# Fitting a nanobody to a DinB family protein

How does a binder cover a greasy patch that has charges at its edge? This site, on a DinB family protein from Phaeodactylibacter sp., sets aromatic rings and leucines beside arginines and an acidic tail. Burying the nonpolar groups is favorable, but any charge stripped of water needs a new partner. All structures and binding effects here are computed, and none is measured.

Target: MKTTQLISELQTTVQGIIETVEAEILPLNKAALNWKPAPEAWSILECFEHLNRYNRFYNAELERALARSARPATFQPGWLGNYFVQSISPGNTKPMKTMKHLNPLGSKLGVKVLEEFLAHQRHLLELLGKAKGANLNQRLVKVEILPLLRLKTGDAFRFVVAHEQRHLQQAIRLKGGGADTVDAVDTVDSIDAVDTIDAVDSGQ

Starting nanobody: QVQLQESGGGLVQAGGSLRLSCVASGRTSSPDQTVWFRQAPGKERKFVAAITDDGSAYAESVKGRFTISRDNAKNTVHLQMNSLKPEDTAVYYCHSSYPNSDPDYWGKGTQVTVSS

Numbering runs sequentially along each chain, without an antibody scheme. At the start, the binder's framework residues F37, R45 and W106 gather around target W79, its CDR1 and CDR2 loops meet target L148, L149 and R150, and CDR3 meets target R139. Every mutation is made in the parent sequence, the best binder so far, which changes only when a variant improves on it.

## 1. S97T

S97, in CDR3, rests against target R139 and hydrogen-bonds to it. The S97T variant is likely to bind about as well as the parent sequence. Threonine keeps the packing but loses the bond, while binder D102 gains a backbone hydrogen bond to R139, perhaps compensating.

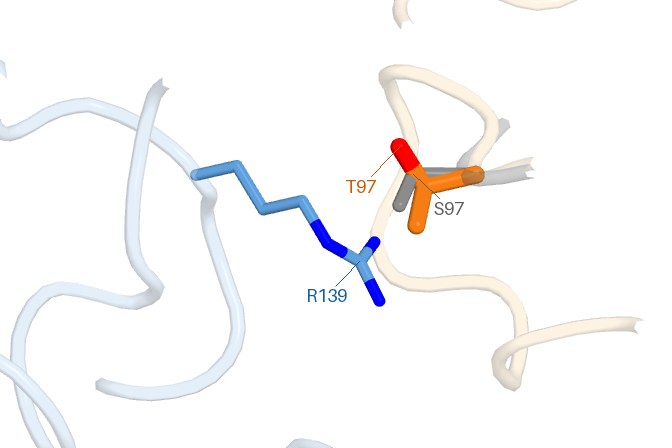
S97T beside target R139, with the old side chain gray, the new one orange and the target blue. These views use one predicted model apiece and draw its polar contacts as dashes; some don't hold up in repeat predictions, and the text doesn't count them.

## 2. D32E and A57G

D32, in CDR1, has no stable partner, and A57, in CDR2, grazes target L146 and L148. The predicted consequence for complex formation is a loss. E32 forms a salt bridge with target R139, but framework contacts with target W79 and Y83 disappear, which may outweigh it.

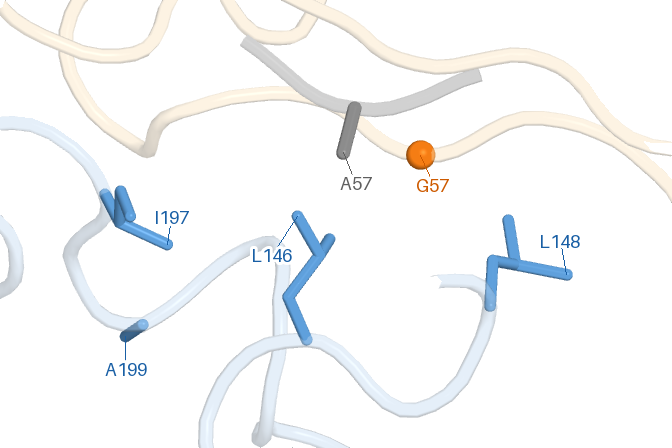
A57G near target L146, L148, I197 and A199.

## 3. D54R and A57G

D54, in CDR2, forms a salt bridge with target R150, while A57 makes only glancing contact. The modelled effect on binding is neutral. R54 lies against R150 and hydrogen-bonds to the backbone of target L148, possibly offsetting the charge repulsion.

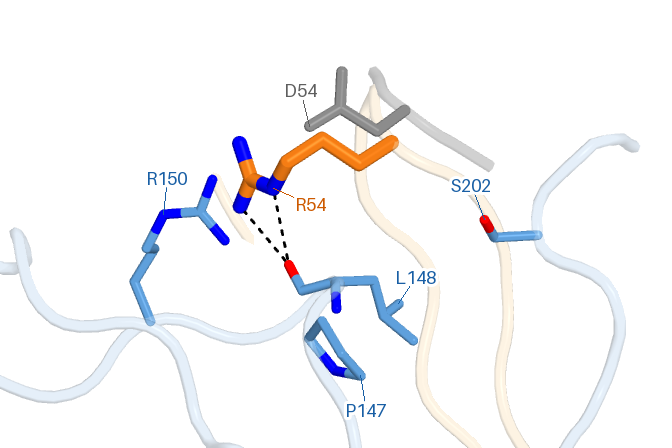
D54R near target P147, L148 and R150.

## 4. T52W and S56V

In CDR2, T52 presses on target L148, and S56 brushes target L148 and A199. It would seem that this pair leaves predicted affinity far lower. No reliable bound arrangement emerges. Crowding by tryptophan is plausible, but valine may share the blame.

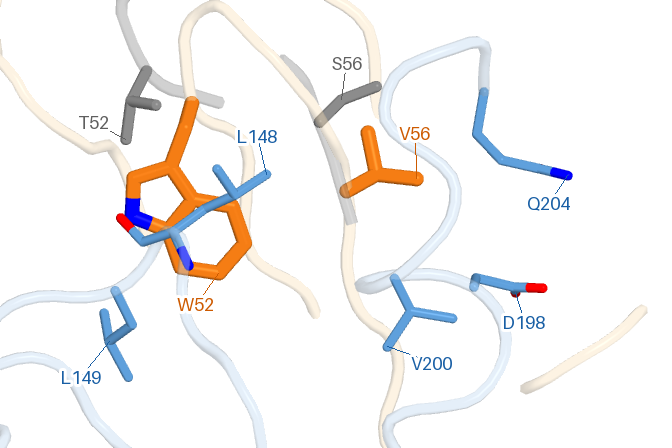
T52W and S56V with target L148, L149 and V200.

## 5. G55R and S97V

G55, in CDR2, skims target L148, and S97 hydrogen-bonds to target R139. This variant is expected to bind less avidly than the parent sequence. R55 rests on L148 and V97 on R139, but binder positions 97 and 98 both lose their hydrogen bonds to R139. Either mutation could be responsible.

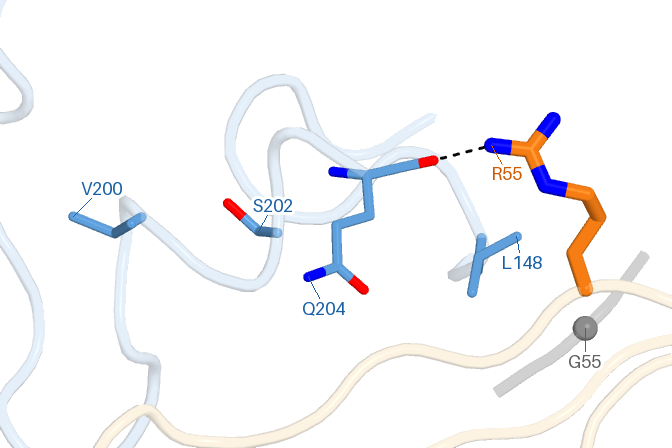
G55R near target L148, V200 and S202.

## 6. V35I

V35, in CDR1, lies against target L149. For predicted complex formation, V35I makes no real difference. Isoleucine also reaches target L80, but binder F37 loses that contact and binder F47 loses its backbone hydrogen bond to target Y83. Gains and losses appear to cancel.

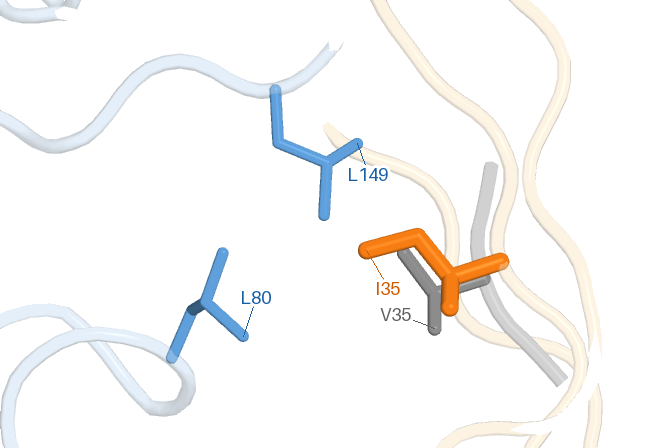
V35I with target L80 and L149.

## 7. A57W

A57 sits at the fringe of target L146 and L148. The computed effect of A57W is strongly unfavorable. The binder has no dependable placement on the target, suggesting that an indole ring does not fit here.

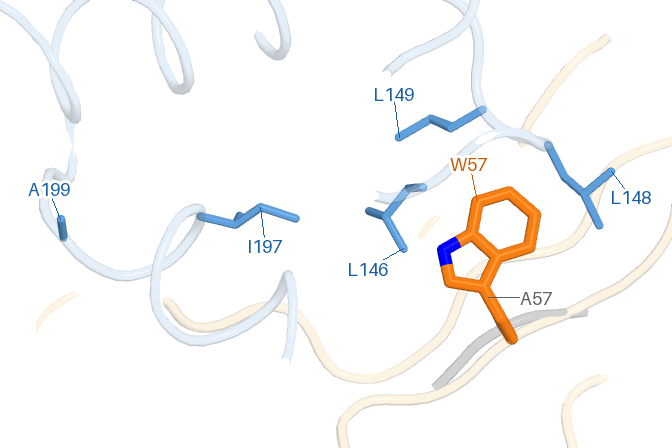
A57W with target L146, L148, L149 and I197.

## 8. G55A

G55 only just reaches target L148. G55A appears to leave modelled affinity far lower. Alanine packs against L148, yet binder F47 loses its hydrogen bond to target Y83. Glycine may permit a backbone turn that other residues strain, which would also fit variant 5.

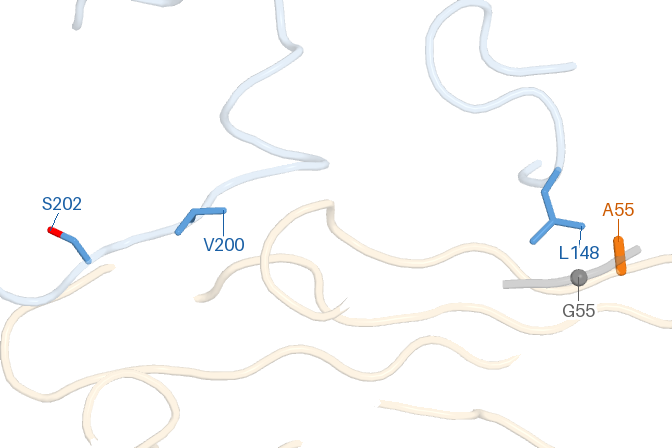
G55A near target L148, V200 and S202.

## 9. D54R and S97T

D54 pairs with target R150, and S97 bonds to target R139. This variant is predicted to bind more avidly than the parent sequence, and both mutations are carried forward. The binder shifts: R54 lies along target L148 and R150 and bonds to the L148 backbone, T97 rests on R139, and binder D102 gains a backbone bond to R139. Since S97T alone and D54R with A57G are neutral, the benefit may depend on the combination.

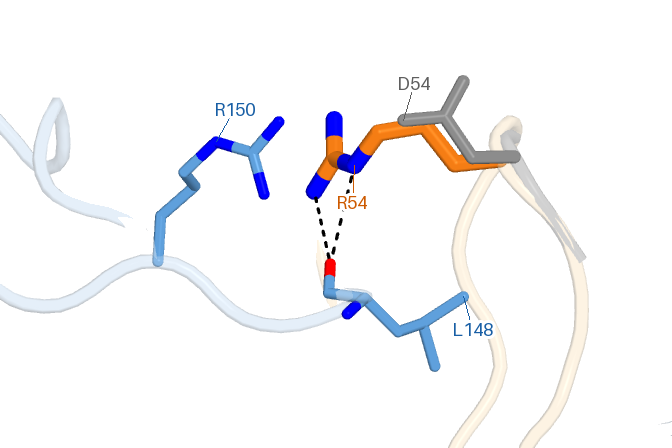
D54R with target L148 and R150, the old binder overlaid on the new pose.

## 10. S56T and T97Q

S56 brushes target L148 and A199, and T97 rests on target R139. The expected result for complex formation is a loss. T56 remains peripheral and Q97 hydrogen-bonds to R139, but binder Q33 stops packing against target R150. A longer side chain at 97 may disturb the fit, though its effect is not isolated.

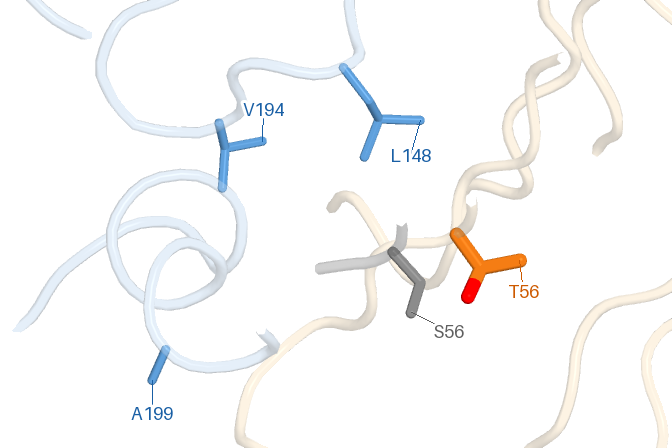
S56T near target L148, V194 and A199.

## 11. Y58I and S101F

Y58, in CDR2, has no lasting contact, and S101, in CDR3, touches target N137. The pair has no clear effect on predicted binding. I58 grazes target V200, and F101 spreads across target N135, N137 and Q138. These polar amides probably offer a phenyl ring little reward.

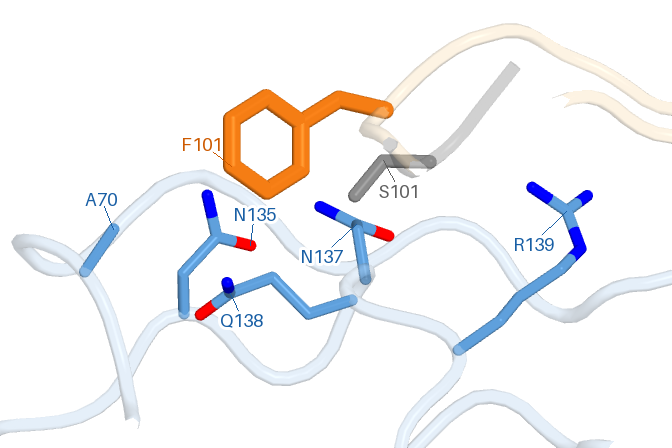
S101F with target N135, N137 and Q138.

## 12. T97E

T97 packs against the positively charged target R139. T97E would seem to leave computed affinity lower. Glutamate makes a salt bridge, but binder D102 loses its bond to R139, and binder Q33 and S101 lose packing contacts. One ion pair apparently cannot repay that disruption.

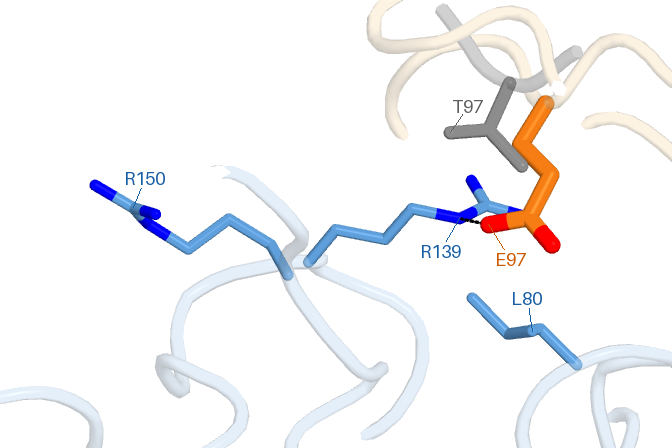
T97E with target L80, R139 and R150.

## 13. A50K and D104M

A50, in CDR2, touches target L149. D104, in CDR3, bonds to the backbone of target W79 and pairs with target R139. This variant is expected to bind far less avidly than the parent sequence. No convincing complex is found. Burying lysine against leucine and removing a polar anchor could each be costly.

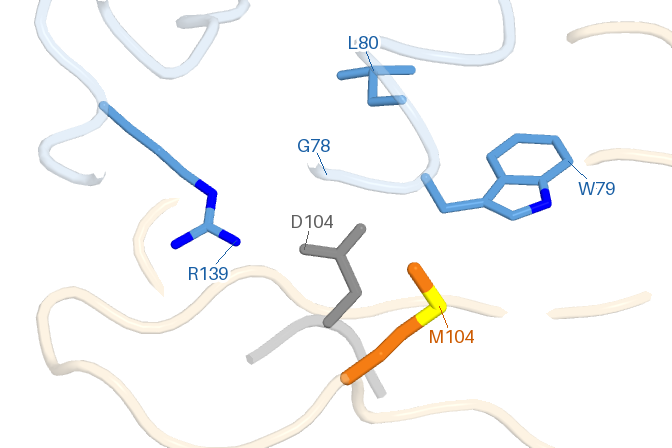
D104M with target W79, L80 and R139, the variant overlaid on the earlier pose.

## 14. A57G and Y58W

A57 lightly touches target L146 and L148, while Y58 has no regular partner. The predicted consequence for complex formation is a gain, and this variant becomes the parent sequence. G57 keeps those faint contacts and W58 merely grazes target V200, so contacts do not explain the result.

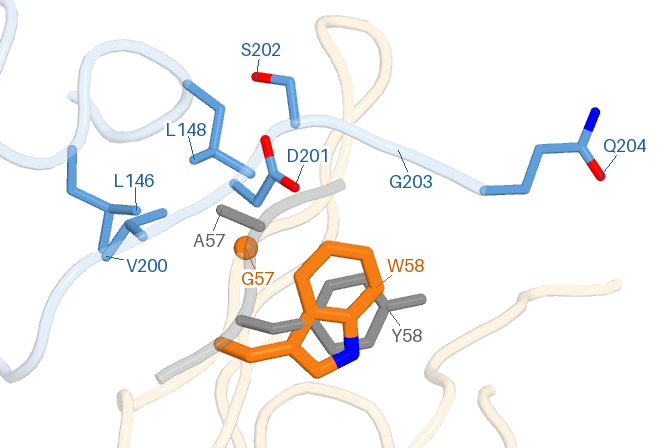
A57G and Y58W with target L146, L148 and V200.

## 15. D104N

D104 lies against target W79, bonds to its backbone and forms a salt bridge with target R139. D104N is modelled as unfavorable. Asparagine only skims target P77, W79 and N82, and the framework contacts rearrange. Because the two side chains are similar in size, the lost charge is the likely cause.

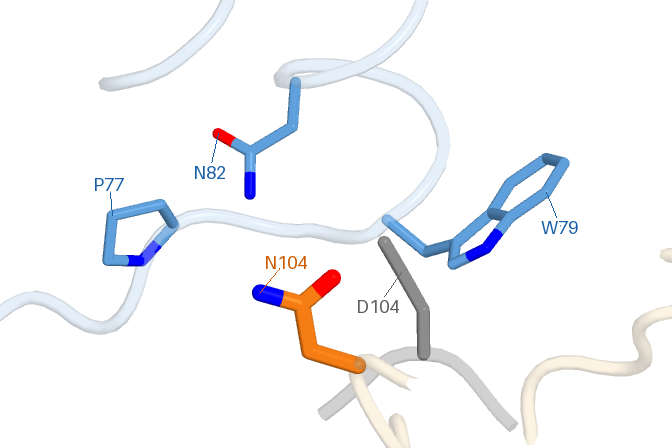
D104N with target P77, W79 and N82, the old binder overlaid on the new pose.

## 16. W58E and T97E

W58 grazes target V200, and T97 rests on target R139. Together these mutations leave expected affinity far lower. E97 again pairs with R139, E58 finds no partner, and the binder shifts, losing contacts with target Y83, L148 and R150. T97E already hurts alone, and a carboxylate near the target's acidic tail may add to the penalty.

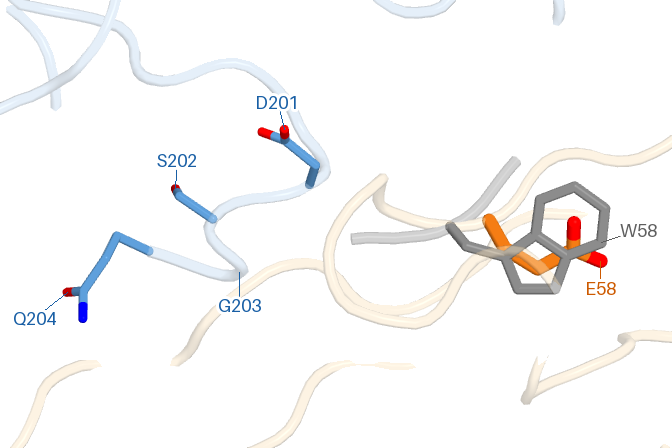
W58E near target D201, S202 and Q204.

## 17. V35W

V35 now makes only slight contact with target L80 and L149. The V35W variant is predicted to bind far less avidly than the parent sequence. Tryptophan presses on both leucines and target F84, while binder Q33 and D104 lose packing against target R150 and W79, respectively. The ring may wedge the surfaces apart.

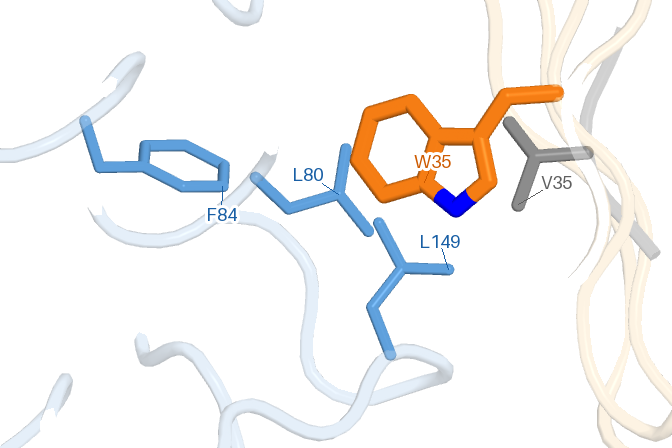
V35W with target L80, F84 and L149.

## 18. T52S

T52 packs against target L148 and hydrogen-bonds to its backbone. The computed consequence for complex formation is a gain, and T52S is kept. Serine retains the bond without the packing, and binder V35 settles against target L149. Removing a methyl group may allow a closer approach.

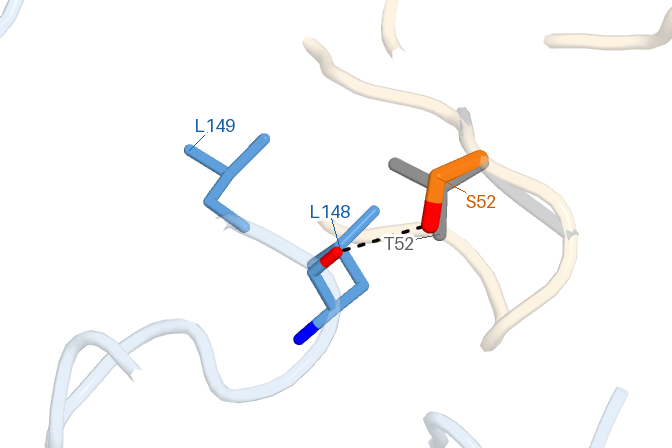
T52S with target L148 and L149.

## What this target asks of a binder

The best design overall carries T52S, D54R, A57G, Y58W and S97T. It is predicted to bind far better than the starting nanobody, with a confidently modelled interface.

Final nanobody: QVQLQESGGGLVQAGGSLRLSCVASGRTSSPDQTVWFRQAPGKERKFVAAISDRGSGWAESVKGRFTISRDNAKNTVHLQMNSLKPEDTAVYYCHSTYPNSDPDYWGKGTQVTVSS

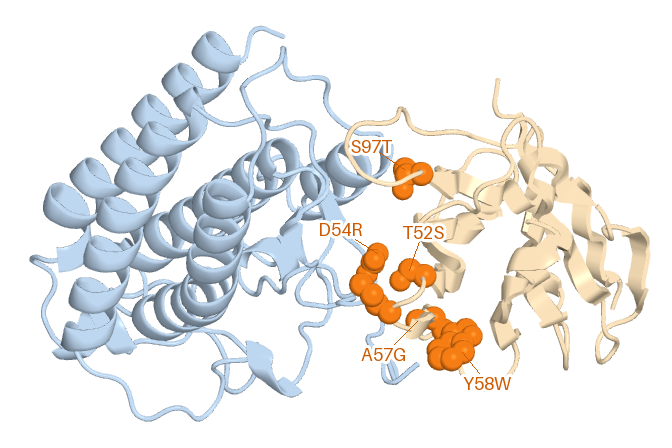
The final complex, with the target pale blue, the binder pale orange and the changed side chains as orange spheres.

The predictions favor a binder that covers target W79 and Y83 with framework residues F37, R45, F47 and W106, and meets target L149 with Q33 and compact nonpolar side chains at 35 and 50. Around target R139, they favor a negative charge at binder position 104 and a small hydroxyl-bearing residue at 97, supported by CDR3 backbone hydrogen bonds.

In CDR2, they favor serine at 52 and arginine at 54 (alongside T97), both bonding to the backbone of target L148, with glycine retained at 55. G57 and W58 are supported as a pair, and in the final model the tryptophan rests on target V200.

They disfavor tryptophan at 35 or 57, alanine at 55, glutamate at 97 and loss of the charge at 104. At this site, a new salt bridge or a larger side chain is worth little if it displaces the contacts around it.